Target, DNA-binding protein Ner: MSLNKRDMAREDIVAELKKRKISLRSLGRQNGLSPHTLKNALDKSYRNGEIIIAKALGMKPEDVWPSRYQSFHNAA

Starting antibody Fv (each chain numbered sequentially; H: marks heavy-chain and L: light-chain residues, while Ner residues have no prefix): VH: QVQLVQSGAEVKKPGASVKVSCKASGYTGNNFDIHWVRQAPGQGLEWMGWINPANGNTNYAQKVQGRVTMTADTSTSTAYMDLRSLRSDDTAVYYCAREDDFYPIDVWGQGTTVTVSS VL: DIVMTQTPLSLSVTPGQPASISCKSSQSLLDPNGTNVLYWYLQKPGQPPQLLIYEASNRFSGVPDRFSGSGSGTDFTLKISRVEAEDVGIYYCMQDIHTPITFGQGTKVEIK

Here is the predicted structure of the unmutated complex.
């Protein structure tokens, strides 16, 4: 059972990006998106944004937002 | 509290160059894009470009492409806009502005008046 | 480039009366997740612009509730329910969905 992980808080995601000198708006532009688009992943499921943000953090999306991926495991 | 303080007014002749500075105070990150926006007398706002201070990437408006260079010095928290081959229609107030993760251009410098006249 | 067209370009308003400013874009400002990437700024006389409304309808911090934004896609409106003397200045809509960032021409609001 792997229920010990919690979603990272939006403030913690932003702070970790800032430590890496990355802003969400600049990351969006650099990935061919509007500078607004990536922040949507902080508020709701948005697969492409989750992949981009997690990659910038050096993490997998399911490690940043475990709750958004846990539905595959709840059948047990 | 983030503040952007710009260099003083400049008077230039056609063909000269101008370099405007924009120093951030109370600002700890260099990860947010710095934008430059100008306003000719009695006219609206015109976006000139942005620079990301952390990686040096830039994007320039087509109208000034080839005449503008934007740079940043992260050790002094200062961005620069260098506009070359000045023309009389470059006479304007030049603003620097910073975005953050959630808001576009929400902190503006006080503006730098550049006058281009013979 | 996305062209932003404001109407009217000038308003003369009796204090306490409403004002309404239209902003139309040449392309949709909806991002893929349904957010309108449209912003309103006020430039008071002798000052740099200040943010009033973000994402078409949200008031920025400290902005009085007499300011409201509405609209979607290509058609947007800023309303001031009761114009006060401090509201004098030039109002700009701005889009930030595509580079280059573009502003409307501005709407000058005056007290008559």
């Amino acid at each position: 059972m792997s229920l010990n992980k919690r979603d990272m808080a939006r403030e913690d995601i932003v702070a970790e990006l800032k430590k890496r000198k990355i802003s969400l708006r600049s990351l969006g532009r650099q990935n061919g998106l509007s500078p607004h688009t990536l922040k949507n992943a902080l508020d709701k499921s948005y697969r492409n944004g989750e992949i981009i943000i997690a990659k910038a953090l050096g993490m997998k999306p399911e490690d940043v937002w475990p709750s958004r991926y846990q539905s595959f495991h709840n059948a047990a | 509290q983030v503040q952007l303080v710009q260099s003083g007014a400049e008077v230039k002749k056609p063909g000269a160059s101008v370099k405007v500075s924009c120093k951030a105070s109370g600002y700890t990150g260099n990860n947010f894009d710095i934008h430059w926006v100008r306003q000719a007398p009695g006219q609206g706002l015109e976006w000139m470009g942005w620079i990301n201070p952390a990686n040096g990437n830039t994007n320039y408006a087509q109208k000034v492409q080839g005449r503008v260079t934007m740079t940043a010095d992260t050790s002094t928290s200062t961005a620069y806009m260098d506009l070359r081959s000045l023309r009389s229609d470059d006479t304007a107030v030049y603003y620097c502005a910073r975005e953050d993760d959630f808001y576009p251009i929400d902190v503006w410098g006080q503006g730098t008046t550049v006058t281009v006249s013979s | 480039d996305i062209v932003m067209t404001q109407t009217p370009l000038s308003l003369s308003v009796t204090p306490g009366q409403p004002a309404s400013i239209s902003c139309k874009s040449s392309q949709s400002l909806l991002d893929p997740n349904g957010t309108n990437v449209l912003y309103w700024y006020l430039q008071k006389p002798g000052q740099p612009p200040q943010l009033l409304i973000y994402e078409a309808s949200n008031r920025f911090s400290g902005v009085p509730d007499r300011f409201s934004g509405s609209g979607s896609g290509t058609d947007f409106t800023l309303k001031i329910s009761r114009v006060e003397a401090e509201d004098v200045g030039i109002y700009y809509c701005m889009q930030d969905i595509h580079t280059p960032i573009t502003f409307g021409q501005g709407t000058k609001v005056e007290i008559k």

All structures and effects on binding here were computed predictions, not measurements.

## Candidate 1

H:Pro104Trp with L:Asp96Trp gave a large predicted loss. In the starting baseline, H:Pro104 in CDR-H3 lay against Arg25, while L:Asp96 in CDR-L3 touched Pro35 and formed salt bridges with Arg25 and Arg29. No reliable pose emerged, perhaps because the bulky indoles crowded these arginines while removing a compensating charge.

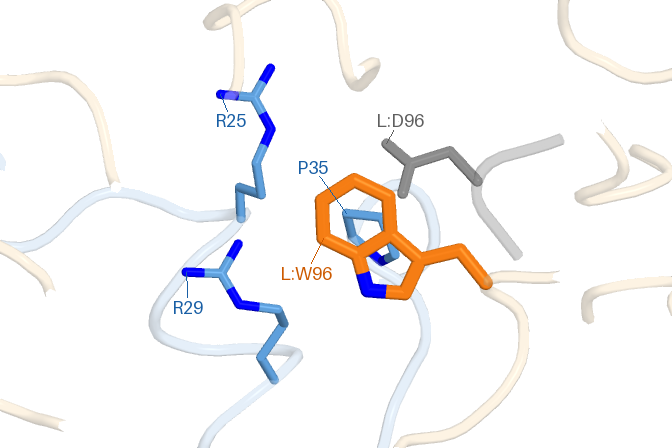
L:Asp96Trp, with the old side chain gray, the new one orange and Ner's Arg25, Arg29 and Pro35 blue. In every panel, a dashed line is a polar contact in that particular model; the text goes by what most predictions agree on, which may be fewer bonds.

## Candidate 2

A predicted loss followed H:Glu99Gln with L:Asp96Gln. Like L:Asp96, H:Glu99 in CDR-H3 had paired with Arg25 and Arg29. Glutamine can hydrogen-bond but lacks charge, which may explain why the binder could not be placed with confidence.

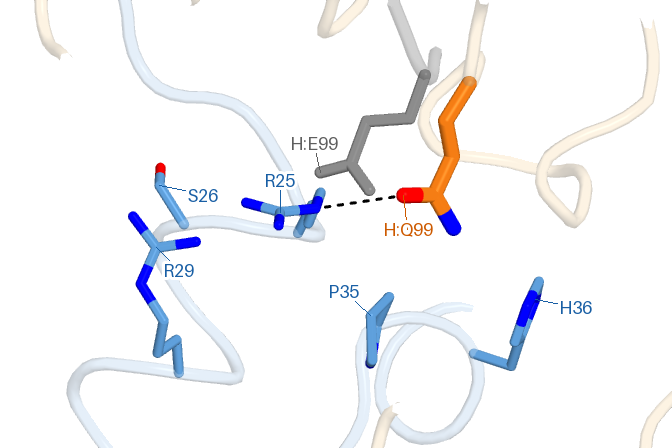
H:Glu99Gln near Ner's Arg25, Arg29 and His36.

## Candidate 3

H:Asn57Ser with L:Asp96Glu left predicted binding about level. Position H:57 in CDR-H2 only grazed Gln30 either way. The longer L:Glu96 kept the arginine salt bridges and Pro35 contact and added a hydrogen bond to His36. Elsewhere, H:Asp101 traded its bond to the Leu24 backbone for a salt bridge with Lys18. Neither substitution was kept.

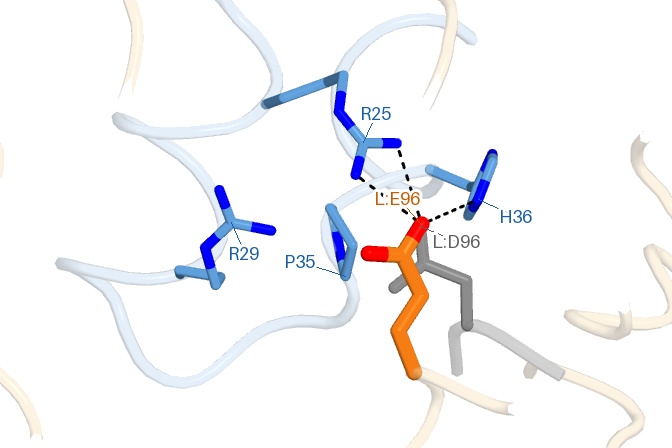
L:Asp96Glu among Ner's Arg25, Arg29, Pro35 and His36.

## Candidate 4

H:Asn31Val produced a predicted gain and entered the baseline. In CDR-H1, valine retained asparagine's contacts with Lys21 and Ile22 and also reached Ser23. Its branched, nonpolar side chain probably fitted this stretch more snugly.

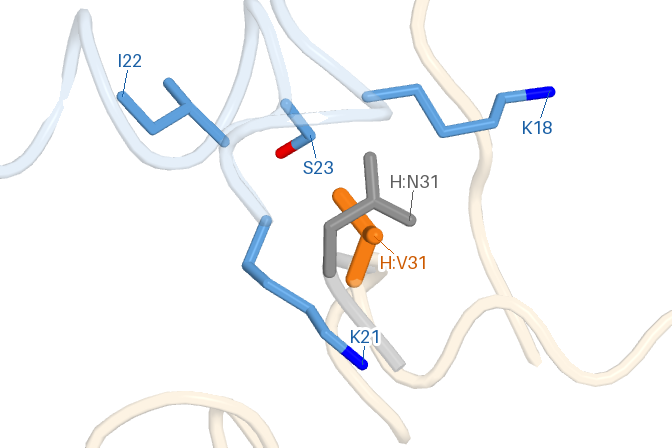
H:Asn31Val beside Ner's Lys21, Ile22 and Ser23.

## Candidate 5

Combining H:Asp33Glu and H:Glu99Gln brought a large predicted loss. H:Asp33 in CDR-H1 had formed a salt bridge with Arg29, which H:Glu99 engaged along with Arg25. Lengthening one acid and neutralizing the other plausibly disrupted this network, and no dependable pose remained.

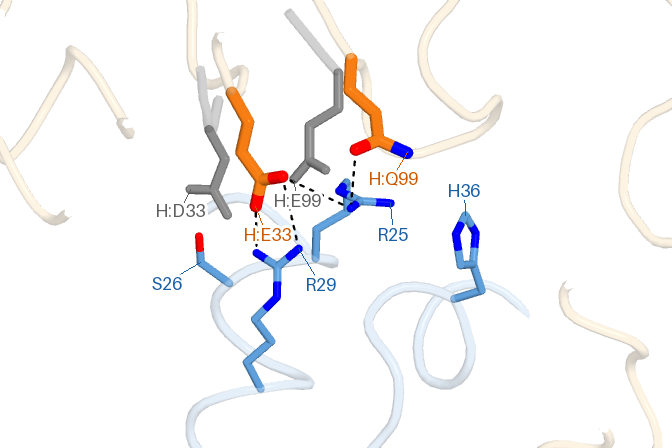
H:Asp33Glu and H:Glu99Gln with Ner's Arg25, Ser26 and Arg29.

## Candidate 6

For H:Phe32Tyr with H:Glu99Leu, the predicted loss was large. H:Phe32 in CDR-H1 had rested against Lys18 and Ser23. Leucine could not replace glutamate's salt bridges, a likely cost, but the uncertain pose left the role of tyrosine's hydroxyl unknown.

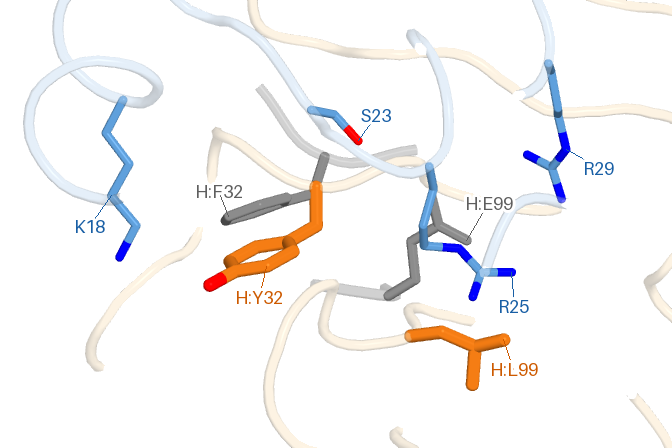
H:Phe32Tyr and H:Glu99Leu with Ner's Lys18, Ser23, Arg25 and Arg29.

## Candidate 7

H:Val31Ile with H:Asp100Tyr led to a large predicted loss. H:Val31 had contacted Lys21, Ile22 and Ser23, whereas H:Asp100 in CDR-H3 only brushed Arg25. Added bulk or lost negative charge could have mattered, but there was no trustworthy pose to show which.

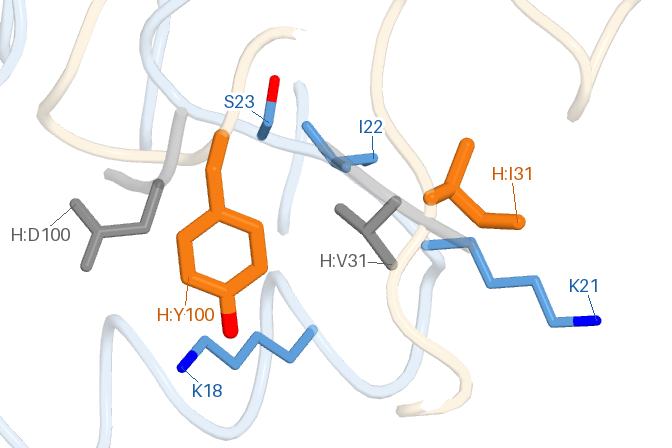
H:Val31Ile and H:Asp100Tyr with Ner's Lys21, Ile22 and Ser23.

## Candidate 8

A large predicted loss came from L:Asp31Ser with L:Val37Leu. Both original CDR-L1 residues had leaned on His36, and L:Asp31 had hydrogen-bonded to His36 and Asn40. Serine may have been too short or leucine too large, though the new placement was unreliable.

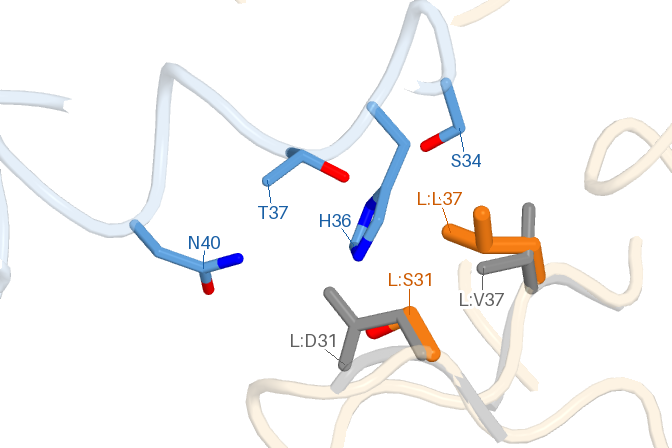
L:Asp31Ser and L:Val37Leu, overlaid on the earlier pose, with Ner's His36 and Asn40.

## Candidate 9

L:Asn33Gln with L:Asp96Glu yielded a predicted gain, and both joined the baseline. In CDR-L1, L:Asn33 had touched Asn40 and Lys44; glutamine met Asn40 and Tyr46 and made a backbone hydrogen bond with Lys44. L:Glu96 kept the Arg25 salt bridge and added contact with Pro35. Longer reach may have outweighed losses elsewhere, including the bond from H:Asn52 to Ser26.

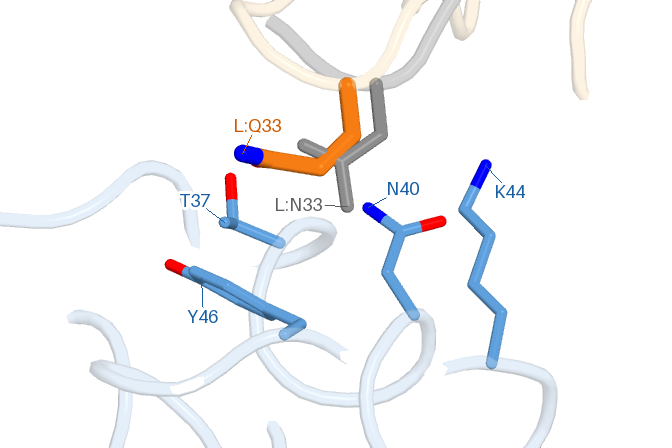
L:Asn33Gln near Ner's Asn40, Lys44 and Tyr46.

## Candidate 10

H:Asp101Tyr with L:Tyr54Gln registered a predicted loss. In CDR-H3, tyrosine added contacts with Lys18 and Ser23 but bonded to the backbone of Ile22 instead of Leu24, and L:Gln33 lost its bond with Lys44. Framework position L:54 made no lasting contact either way, though an indirect effect remained possible.

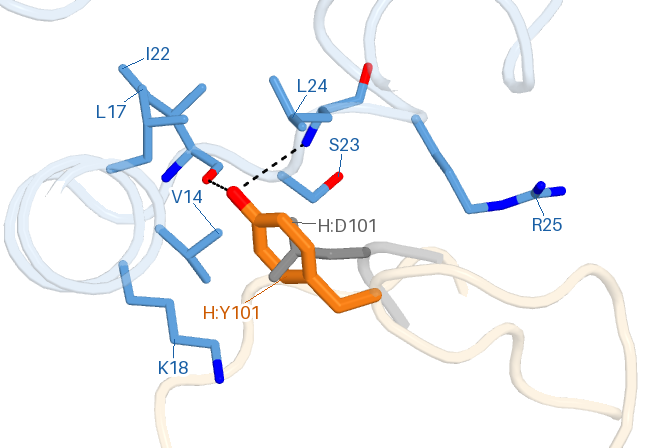
H:Asp101Tyr among Ner's Val14, Lys18, Ile22, Ser23 and Leu24.

## Candidate 11

Predicted binding was essentially unchanged by H:Val31Asp with H:Tyr103Glu, and the baseline stood. The binder shifted, with H:Asp31 leaving Lys21, Ile22 and Ser23 for Lys18 and a salt bridge to Arg25. In CDR-H3, H:Glu103 made a backbone hydrogen bond with His36, where tyrosine had only skimmed Arg25. New polar contacts apparently balanced lost packing.

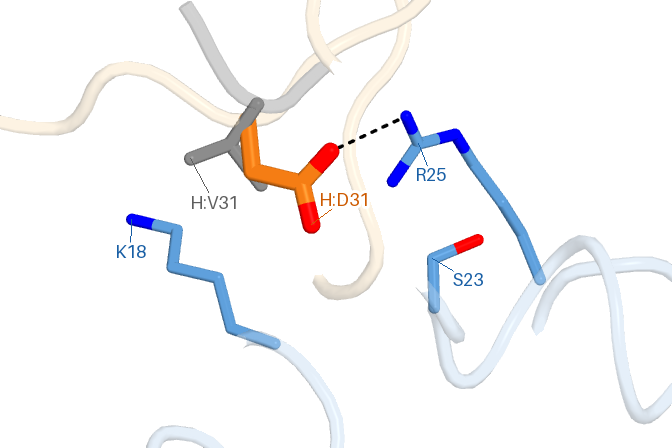
H:Val31Asp with Ner's Lys18, Ser23 and Arg25, the old binder overlaid on the new pose.

## Candidate 12

H:Tyr103Ser with L:Val37Ala gave a predicted gain and became the baseline. Serine only grazed His36, while alanine gave up valine's His36 contact and just reached Ser34. The smaller side chains may have allowed the accompanying shift in pose: H:Val31 left Lys21 and Ser23 for a backbone hydrogen bond with Arg25, H:Asp33 gained an Arg25 salt bridge, and H:Glu99 bonded to His36.

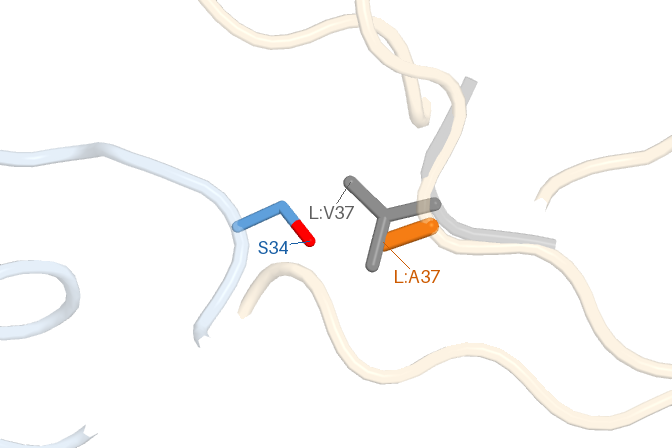
L:Val37Ala with Ner's Ser34, the old binder overlaid on the new pose.

## Candidate 13

L:Gln33Tyr with L:Glu96Gln was predicted to be roughly neutral and was not retained. Tyrosine added Asn40 to the existing Thr37 and Tyr46 contacts, while L:Gln96 stayed against Pro35 without the Arg29 salt bridge. Either that charge was dispensable in this pose or the extra packing compensated.

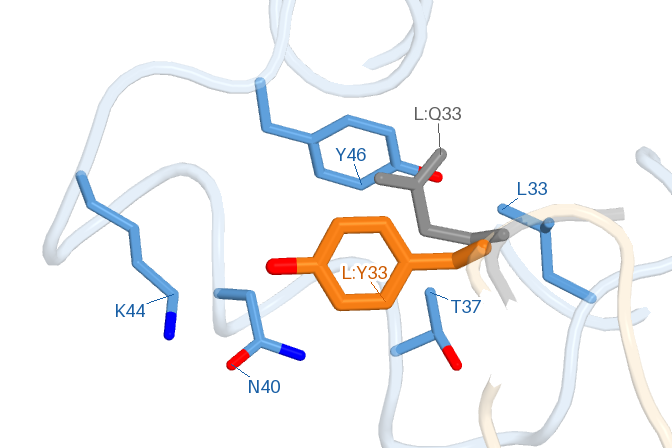
L:Gln33Tyr beside Ner's Thr37, Asn40 and Tyr46.

## Candidate 14

H:Pro104Glu with L:Gln33Met resulted in a predicted loss. Glutamate replaced a marginal His36 contact with a Lys39 salt bridge, and methionine still met Thr37 and Tyr46, but L:Thr35 lost its bond to Thr37. The contacts offered no clear explanation; losing proline's rigidity may have contributed.

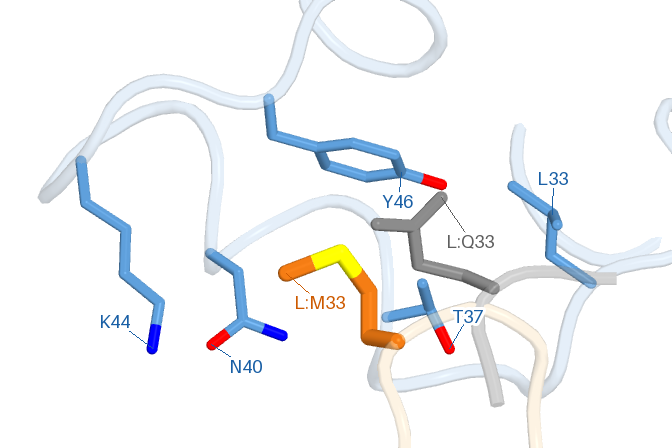
L:Gln33Met beside Ner's Thr37 and Tyr46.

## Candidate 15

With H:Glu99Met and L:Thr35Leu came a large predicted loss. H:Glu99 had paired with Arg29 and hydrogen-bonded to His36, while L:Thr35 in CDR-L1 had bonded to Thr37. Nonpolar replacements could not supply those interactions, probably explaining why no convincing pose was found.

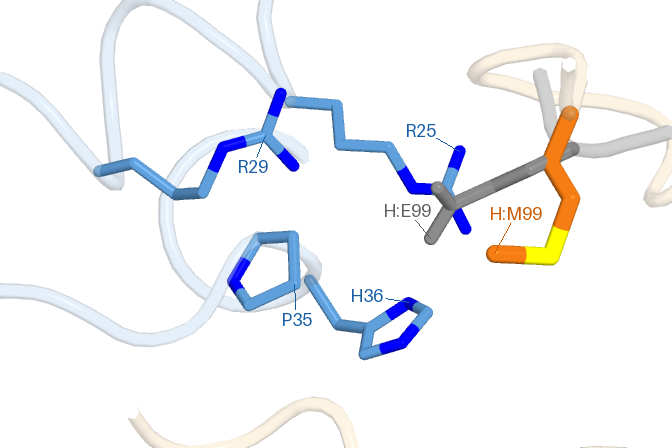
H:Glu99Met among Ner's Arg25, Arg29, Pro35 and His36.

## Candidate 16

H:Gly29Ser with H:Asp101Thr incurred a large predicted loss. H:Asp101 had formed a salt bridge with Arg25 and bonded to the Leu24 and Arg25 backbone, whereas threonine scarcely reached Arg25. That seemed the likelier cause, since H:29 in CDR-H1 lost only a faint Lys18 contact, although replacing glycine can also strain a loop.

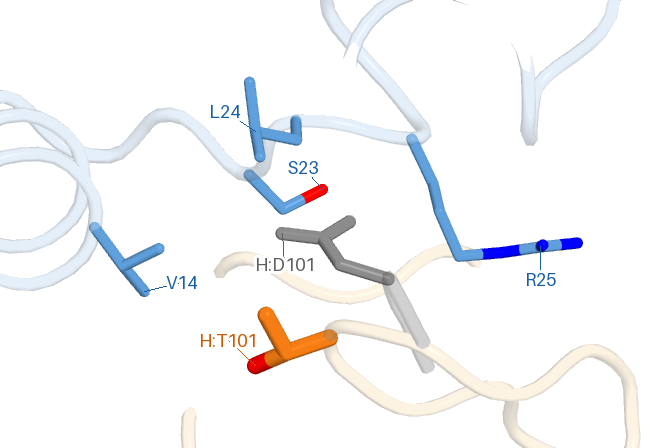
H:Asp101Thr near Ner's Ser23, Leu24 and Arg25.

## Candidate 17

H:Val31Asp with H:Phe32Glu delivered a predicted gain, and both were kept. Valine's Lys18 contact and backbone bond with Arg25 disappeared, and both acids only brushed Arg25, as phenylalanine had. Elsewhere, H:Trp50 gained contact with Arg29. Direct contacts explained little; longer-range attraction to this basic surface was a possible reason.

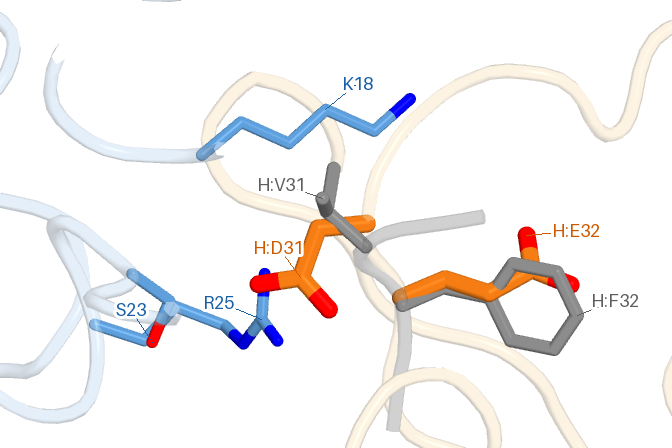
H:Val31Asp and H:Phe32Glu with Ner's Lys18, Ser23 and Arg25.

## What the predictions favored

Candidate 17 was the best design, with a large predicted gain over the start: VH: QVQLVQSGAEVKKPGASVKVSCKASGYTGNDEDIHWVRQAPGQGLEWMGWINPANGNTNYAQKVQGRVTMTADTSTSTAYMDLRSLRSDDTAVYYCAREDDFSPIDVWGQGTTVTVSS VL: DIVMTQTPLSLSVTPGQPASISCKSSQSLLDPQGTNALYWYLQKPGQPPQLLIYEASNRFSGVPDRFSGSGSGTDFTLKISRVEAEDVGIYYCMQEIHTPITFGQGTKVEIK

It carried H:Asn31Asp, H:Phe32Glu, H:Tyr103Ser, L:Asn33Gln, L:Val37Ala and L:Asp96Glu.

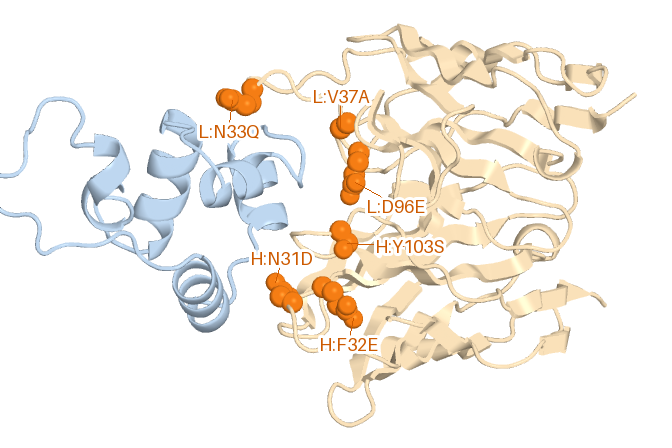
The final complex, with Ner pale blue, the binder pale orange and side chains differing from the start as orange spheres.

The predictions favored acids around Ner's helical Arg25 and Arg29, supplied by H:Asp33, H:Glu99, H:Asp101 and the apparently more replaceable L:Glu96. Aromatic packing came from H:Trp50 against Arg29 and H:Phe102 against Arg10, Val14, Leu24, Lys39 and Leu42, though neither was varied. Polar CDR-L1 residues completed the interface, with L:Asp31 and L:Thr35 bonding to Thr37 and L:Gln33 reaching Tyr46. Small residues at H:103 and L:37 were favored as a pair, as were acids at H:31 and H:32.

Every candidate that removed the acid at H:99 or H:101, or replaced H:Pro104, showed a predicted loss, although always alongside another substitution. The predictions thus argued against trading central acids for neutral or bulky side chains, even where that added contacts.